# Mutations in a minibinder designed against dephospho-CoA kinase

Target, dephospho-CoA kinase from Bacteriovoracales: MKLKEIFITKKPAERLHQITSPVIGLTGGIATGKSTVSNYLQEKGLPVICADKLVKEVYRDKETLNFISSEFPNVLNDNQIDFKKLRELAFSSTENREKLESFIYQKLPFVFKSKLSEFNNPQFVIYDIPLLFEKEMENLFDVTICVYCSKEEQVKRIIKRDQSSEEMALKILENQLPIDQKKELSDFKIKNSGTIEKLELEIEALLSILLEE

Starting binder, 67 residues in three helices: MSSSEISDELAEEMMSTAYVLAEKYFKKNGLSREEARSAGELLFRLALFMESEEEMRELIKELKEAI

Folding the sequences together gives this model.
């Protein structure tokens, strides 16, 4: 399967990490069910790269251990990263947080391309990234897709998930762009407001629009 | 694949907590909105190395107490 030519909107120089494969950005809001959509696409055998899992690959790289050993030796236990200590250091020190972020940023393109190569020259790739619009990354993708539900549903799902007040749920939502804004900014939408069966129908309908044999 | 150790729901709670903490703490300490968001994202990504849901819940409790 490949992305229809009309949806290939970027040249390699404009694209996320300057790759030659067309890239679809998949995003959503808090409690909109983006992970359910991402998992469904992966189970269908589509090439999905998850931004959060790429960071795990950075920390598994030997160059990362060498960097940590040189810059933050106090977070090592038996030459292994103690992630609790690393989190505490990142929380308490702007300077050390910035060093770590700079290193991670430099490594991400290489880890992304390594992961992409595992798909053996895919016709396109889906990049699962929660804060696509907050990071103003939309212009790096050939197509953007927002998984959404109503704000009222987001609030209900957060309350149930966290066993929290409505007031706390609203504060959590205020930390990100409103879902209706993300929906308007995206090229395509997937509604997640009903059963899993309805969601799967929404996904398949969108795939039939975007993809061809 | 280690993708099954933490449920998607718990990972999302961790992310939500990290972003609230970043807004309350880092903005009060002079960081911009973008810098505070980046700090929250780093905390969330480092938490993804946990292999136990109980350990993740303990971290969420600690972060909420810091808020």
């Amino acid at each position: 399967m490949k992305l229809k030519e009309i949806f290939i909107t970027k040249k390699p120089a404009e694209r996320l990490h300057q790759i030659t494969s067309p890239v679809i950005g998949l995003t959503g809001g808090i409690a909109t069910g983006k992970s359910t959509v991402s998992n469904y696409l992966q189970e269908k055998g589509l090439p999905v790269i998850c931004a959060d899992k790429l960071v795990k690959e950075v920390y598994r790289d030997k160059e990362t251990l060498n960097f940590i050993s040189s810059e933050f030796p106090n977070v090592l236990n038996d030459n292994q990263i103690d992630f609790k200590k690393l989190r505490e250091l990142a929380f308490s020190s702007t300077e050390n947080r910035e060093k770590l972020e700079s290193f991670i940023y430099q490594k991400l393109p290489f880890v992304f391309k390594s992961k992409l190569s595992e798909f053996n020259n895919p016709q396109f790739v889906i990049y699962d990234i929660p804060l696509l619009f907050e990071k103003e990354m939309e212009n790096l993708f050939d197509v953007t897709i927002c998984v959404y539900c109503s704000k009222e549903e987001q609030v209900k799902r957060i309350i149930k998930r966290d066993q929290s007040s409505e007031e706390m749920a609203l504060k959590i939502l205020e930390n990100q762009l409103p879902i209706d804004q993300k929906k308007e900014l995206s090229d395509f939408k997937i509604k997640n407001s009903g059963t899993i069966e309805k969601l799967e129908l929404e996904i398949e309908a969108l795939l039939s629009i975007l993809l061809e044999e | 694949m280690s993708s099954s150790e933490i449920s998607d729901e718990l990972a999302e709670e961790m992310m939500s907590t990290a972003y609230v903490l970043a807004e309350k703490y880092f903005k009060k300490n002079g960081l911009s909105r973008e810098e505070a968001r980046s700090a929250g994202e780093l905390l969330f990504r480092l938490a993804l190395f946990m292999e136990s849901e109980e350990e993740m819940r303990e971290l969420i409790k600690e972060l909420k107490e810091a808020i």

The target site includes a hydrophobic patch formed by Tyr59, Phe83, Leu86, Ala90, Phe91 and Leu100, the nearby charges of Asp52, Lys56, Arg60 and Lys135, and a region around Ile30, Ala31, Arg161 and Ile172. All structures and outcomes here are computed by a structural model, plausible but untested by experiment. Each trial mutates the template, the best binder so far, and is compared with it.

## Trial 1: E12M+M15Y+L46E

E12M+M15Y+L46E ranks far worse, and the binder cannot be placed reliably. In the template, Glu12 pairs with target Arg161, Met15 makes no lasting contact, and Leu46 rests against target Tyr59, Phe83, Leu86 and Arg87. Losing a salt bridge and putting a charge into a hydrophobic patch could both be costly.

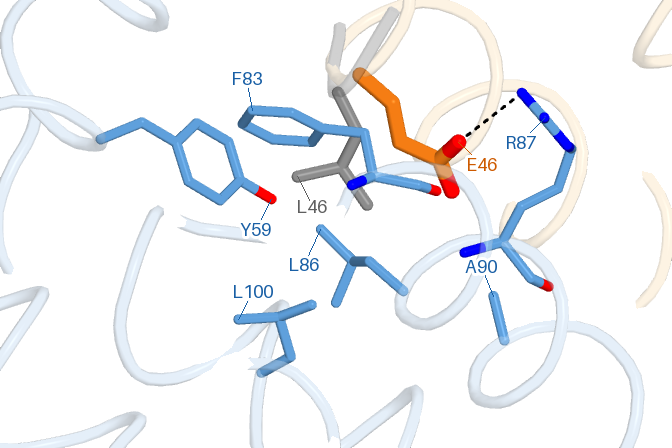
L46E near target Tyr59, Phe83 and Leu86, with the old side chain gray, the new one orange and target residues blue. These views use one predicted model apiece and draw its polar contacts as dashes; some don't hold up in repeat predictions, and the text doesn't count them.

## Trial 2: E23I+L31E+L42A

E23I+L31E+L42A ranks worse, leaving the pose uncertain. Isoleucine cannot keep Glu23's hydrogen bond to target Asn175, and alanine is probably too short to replace Leu42 against target Ala90, Arg97 and Leu100. The binder's loop residue Leu31 only grazes the target.

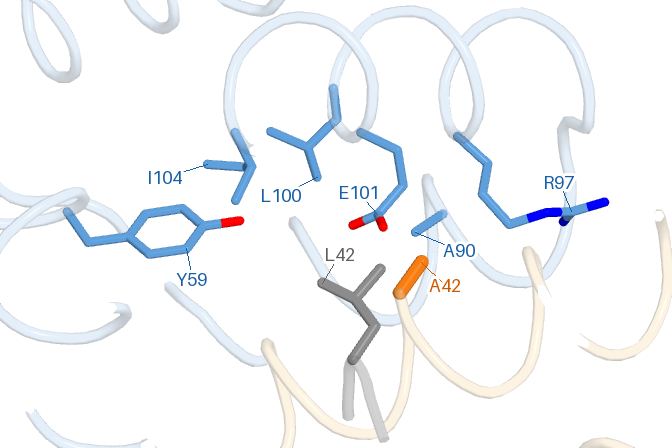
L42A beside target Ala90, Arg97 and Leu100.

## Trial 3: E12V

With E12V alone, the design ranks far worse and has no dependable pose. Glu12, on the first helix, forms a salt bridge with target Arg161 and a hydrogen bond to the backbone of Ala31. Valine's side chain can do neither, which suggests that the carboxylate anchors this helix.

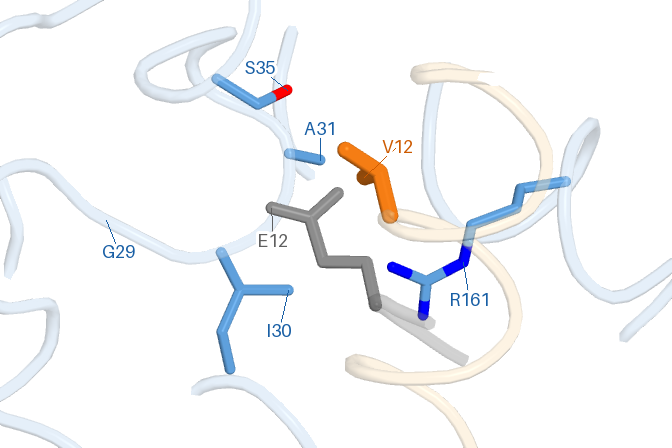
E12V laid onto the template's pose, near target Ala31 and Arg161.

## Trial 4: E13D+F44W+L59N

The E13D+F44W+L59N variant ranks worse, its placement unresolved. Aspartate retains the negative charge that Glu13 holds near target Asp162. Tryptophan adds bulk where Phe44 meets target Asp52, and asparagine replaces the nonpolar Leu59 beside target Arg87. No single cause can be identified.

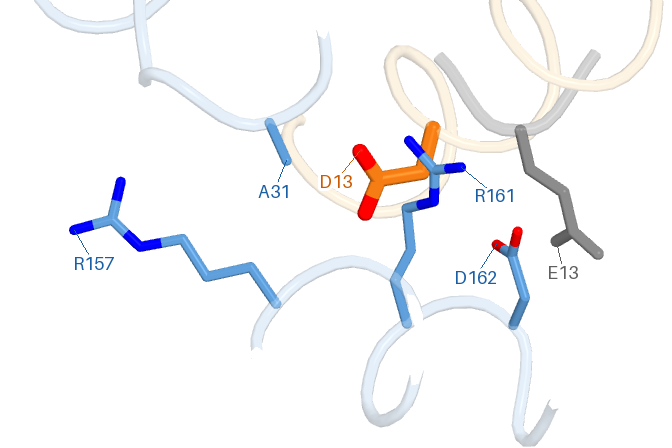
E13D laid onto the template's pose, near target Arg161 and Asp162.

## Trial 5: F26L

F26L ranks about the same, so the template stays. Phe26 lies against target Phe91 and Arg97, whereas leucine keeps no regular contact. Elsewhere, binder Ser16 loses its hydrogen bond to target Arg161 and Met15 reaches target Pro130. The ring at position 26 appears dispensable.

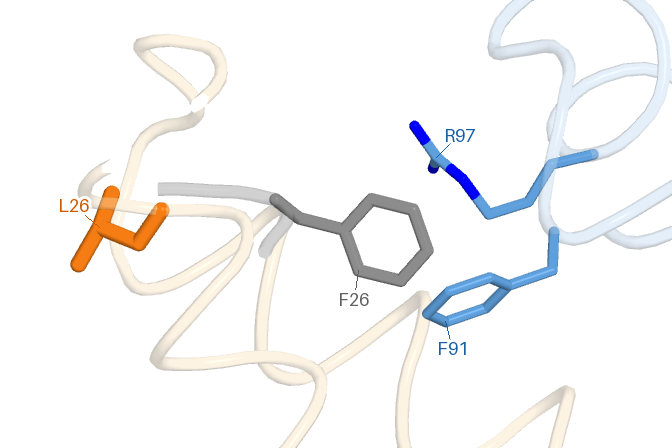
F26L beside target Phe91 and Arg97.

## Trial 6: Y19L+E41S+L43G

Together, Y19L+E41S+L43G rank worse and give no reliable complex. The mutations remove Tyr19's ring from target Leu131 and Asn175, Glu41's salt bridge with target Lys135, and Leu43's contact with target Phe91. Glycine may also loosen the second helix.

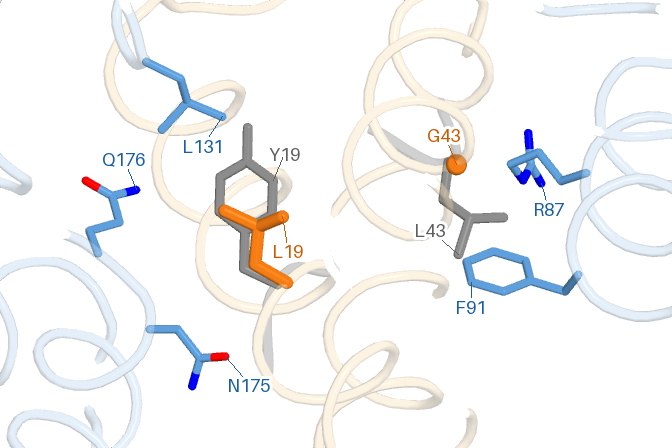
Y19L and L43G near target Phe91, Leu131 and Asn175.

## Trial 7: E41K

E41K ranks far worse, with the binder's position in doubt. Glu41, on the second helix, pairs with target Lys135, so lysine probably turns attraction into repulsion. Serine, tried here among other mutations, also lacks the complementary charge.

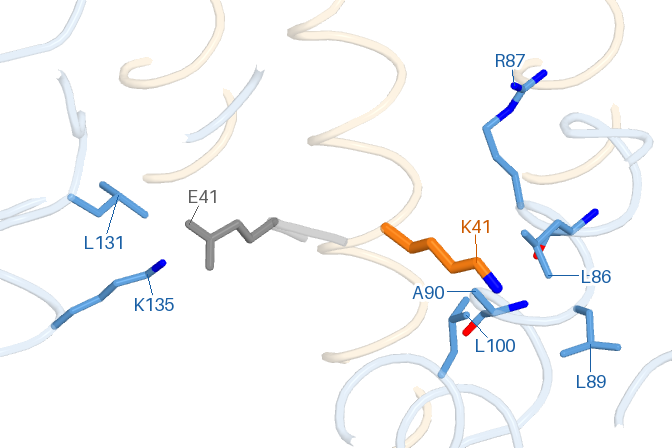
E41K laid onto the template's pose, near target Leu131 and Lys135.

## Trial 8: S3F+L42M+R45H

S3F+L42M+R45H ranks far better and becomes the template. Met42 keeps leucine's contacts with target Ala90, Arg97 and Leu100 and extends to Glu101. His45 trades arginine's salt bridge with target Asp52 for a hydrogen bond, stays against Val55, and no longer holds a positive charge near Lys135. Phe3, like the serine before it, has no stable target contact. Closer packing and less repulsion may both help, but their shares are unknown.

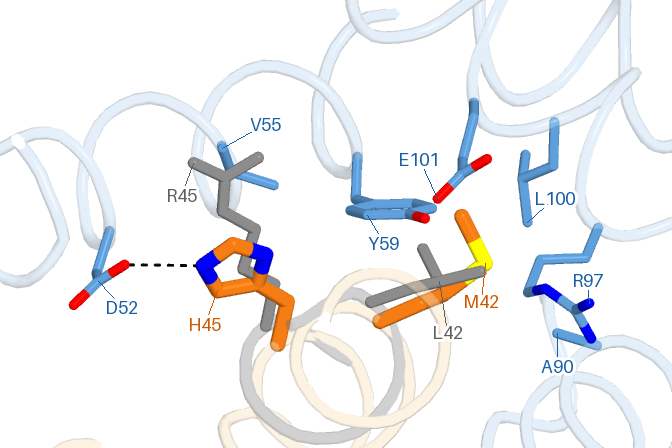
L42M and R45H among target Asp52, Val55, Ala90, Arg97 and Leu100.

## Trial 9: F26R

F26R leaves the ranking essentially unchanged and is not kept. Arginine gives up the ring's contacts with target Phe91 and Arg97, and binder Glu23 loses its hydrogen bond to target Asn175. As with leucine, the result suggests that position 26 contributes little.

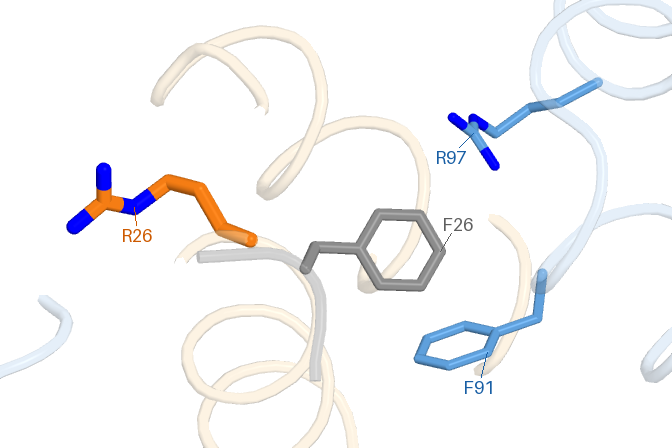
F26R beside target Phe91 and Arg97.

## Trial 10: S16G

The design ranks better with S16G, which is carried forward. In the starting binder, Ser16 hydrogen-bonds to target Arg161 and touches Ile172; glycine only brushes Ile30 and Ile172. Binder Lys64 now meets target Met168. Removing the side chain may let the first helix settle more comfortably, although the contacts alone do not explain the gain.

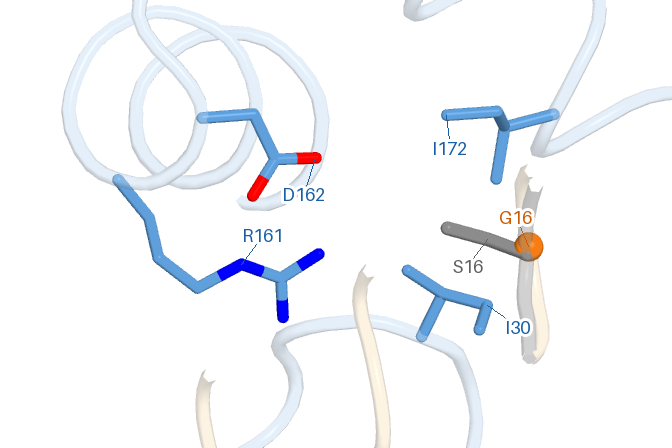
S16G near target Ile30, Arg161 and Ile172.

## Trial 11: M1S+S4D+E5G

M1S+S4D+E5G ranks better and is the new template. Ser1 gives up methionine's contact with target Arg60, while Asp4 forms salt bridges with target Lys56 and Arg60, where serine only skimmed Lys56. Position 5 stays clear of the target, and binder Phe3 now reaches target Cys50 and Asp52. A better-anchored N-terminal loop is a plausible explanation, though no mutation is isolated.

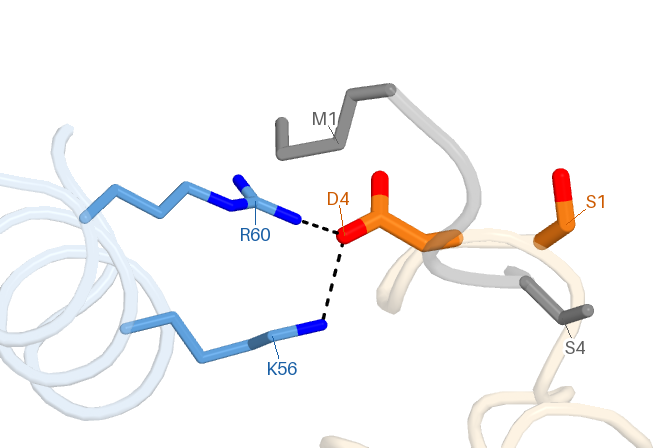
M1S and S4D near target Lys56 and Arg60, with the old binder laid onto the new pose.

## Trial 12: F3L+E12D+Y25M

F3L+E12D+Y25M ranks worse. Of phenylalanine's partners, target Cys50, Asp52 and Lys53, Leu3 retains only Lys53. Asp12 preserves glutamate's interactions, and Met25 touches target Phe91 as tyrosine did. Binder Val20 and Leu43 lose contact with target Met168 and Arg87, respectively. Thinner packing may be responsible, but the shorter acid could also matter.

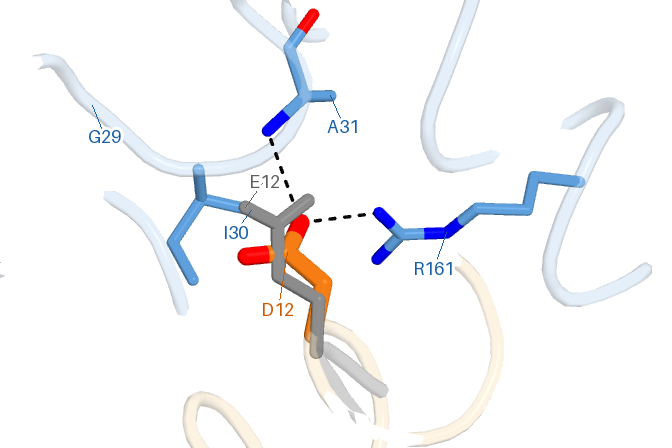
E12D beside target Ile30, Ala31 and Arg161.

## Trial 13: F49W

With F49W the design ranks much as before, and Phe49 is retained. Tryptophan keeps the contacts with target Lys56, Tyr59 and Phe83 and adds Arg60. The surface seems to accept a larger ring without rewarding it.

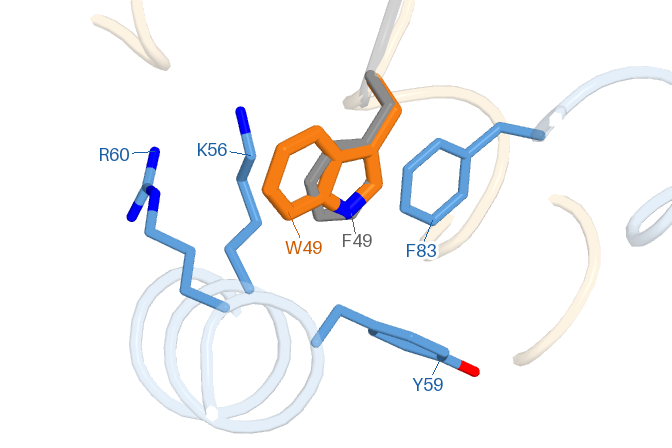
F49W against target Lys56, Tyr59, Arg60 and Phe83.

## Trial 14: F3H+E35I+A47E

The combination F3H+E35I+A47E ranks far worse. His3 loses target Cys50 and Asp52, keeping Lys53. Ile35 forfeits glutamate's hydrogen bond to target Thr94 and salt bridge with Arg97, while removing a like charge near Glu98. Glu47 gains a salt bridge with target Arg87, which alanine hardly reached, but this apparently cannot offset the losses.

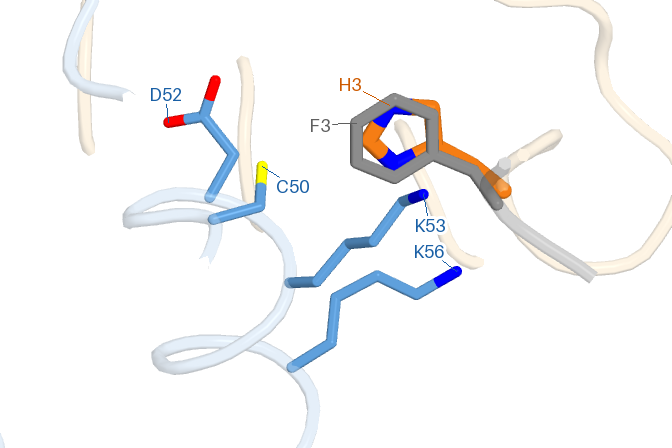
F3H near target Cys50, Asp52 and Lys53.

## Trial 15: L43H+F49Y+L59M

L43H+F49Y+L59M ranks worse. Tyr49 keeps phenylalanine's contacts and adds a hydrogen bond to the backbone of target Lys56, and Met59 engages target Arg87 more fully. His43 still meets target Arg87 and Phe91, but its polar ring may suit them less than leucine. Binder Glu41 also comes near target Asp52, a possible source of repulsion.

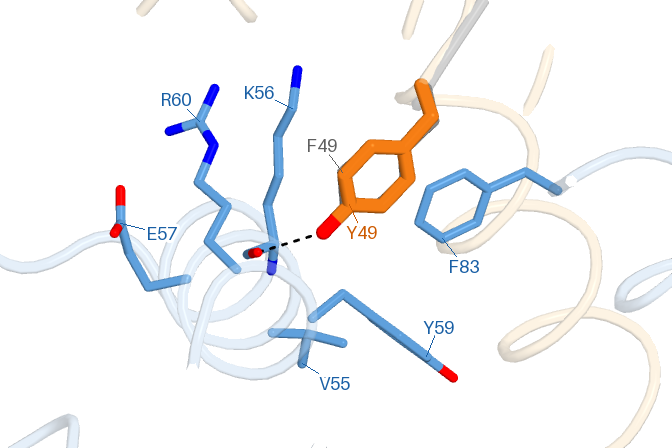
F49Y beside target Lys56, Tyr59 and Phe83.

## Trial 16: F3S+R37L+M42F

F3S+R37L+M42F ranks far worse. Ser3 loses the ring's contacts with target Cys50, Asp52 and Lys53, and binder Asp4 loses its salt bridge with target Lys56. Leu37 and Phe42 keep their predecessors' partners. However, Leu37 offers no positive charge to target Glu134, and Phe42 may fit less readily than flexible methionine, so the loop need not be the only cause.

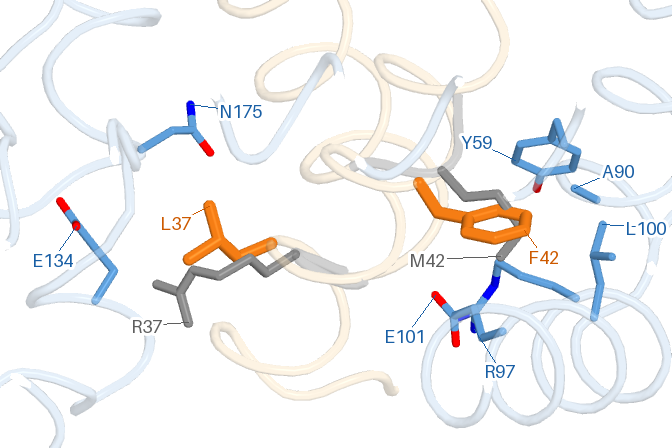
M42F and R37L near target Ala90, Arg97, Leu100 and Glu134.

## Trial 17: E13R+G16S+F49M

With E13R+G16S+F49M the design ranks far worse. Arg13 replaces a like-charge approach to target Asp162 with a salt bridge, Ser16 touches target Ile30, and Met49 keeps phenylalanine's partners. Yet the pose shifts, and binder Phe3 leaves target Cys50, Asp52 and Lys53. Restoring serine undoes an earlier gain and probably contributes.

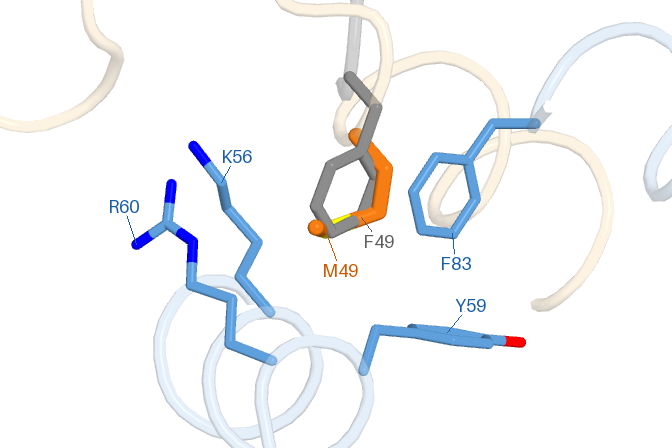
F49M against target Lys56, Tyr59 and Phe83.

## The final design

The best design comes from trial 11 and carries M1S+S3F+S4D+E5G+S16G+L42M+R45H. It ranks far better than the start, and its interface is predicted with confidence.

Final binder: SSFDGISDELAEEMMGTAYVLAEKYFKKNGLSREEARSAGEMLFHLALFMESEEEMRELIKELKEAI

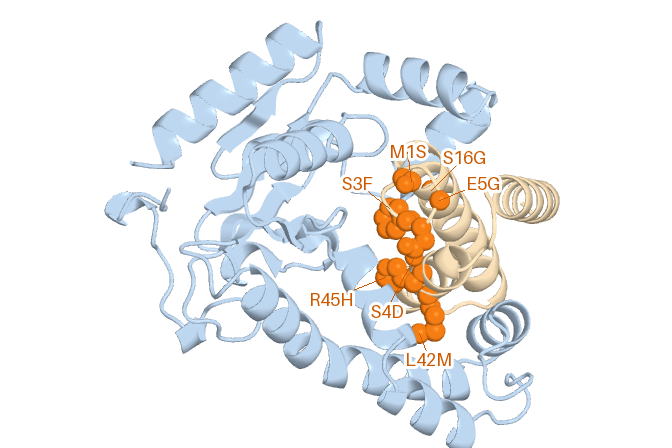
The final complex, with the target pale blue, the binder pale orange and side chains that differ from the start as orange spheres.

## What the target wants from a binder

The predictions favor glutamate at binder position 12, facing target Arg161 and the Ala31 backbone, glutamate at 41, facing target Lys135, and glycine over serine at 16. Single mutations support each of these preferences.

Evidence from combined mutations is less direct. It favors nonpolar side chains along the second helix, with Met42, Leu43 and Leu46 covering the target's hydrophobic patch, His45 beside target Asp52, and Glu35 beside target Arg97. In the N-terminal loop, it favors Phe3 against target Cys50, Asp52 and Lys53, and Asp4 near target Lys56 and Arg60. Position 49 accepts phenylalanine or tryptophan, and position 26 tolerates varied side chains.

The predictions argue against a nonpolar residue at 12 or a positive one at 41 and, more tentatively, against charging or trimming the hydrophobic face. An extra salt bridge or hydrogen bond does not by itself ensure a better ranking.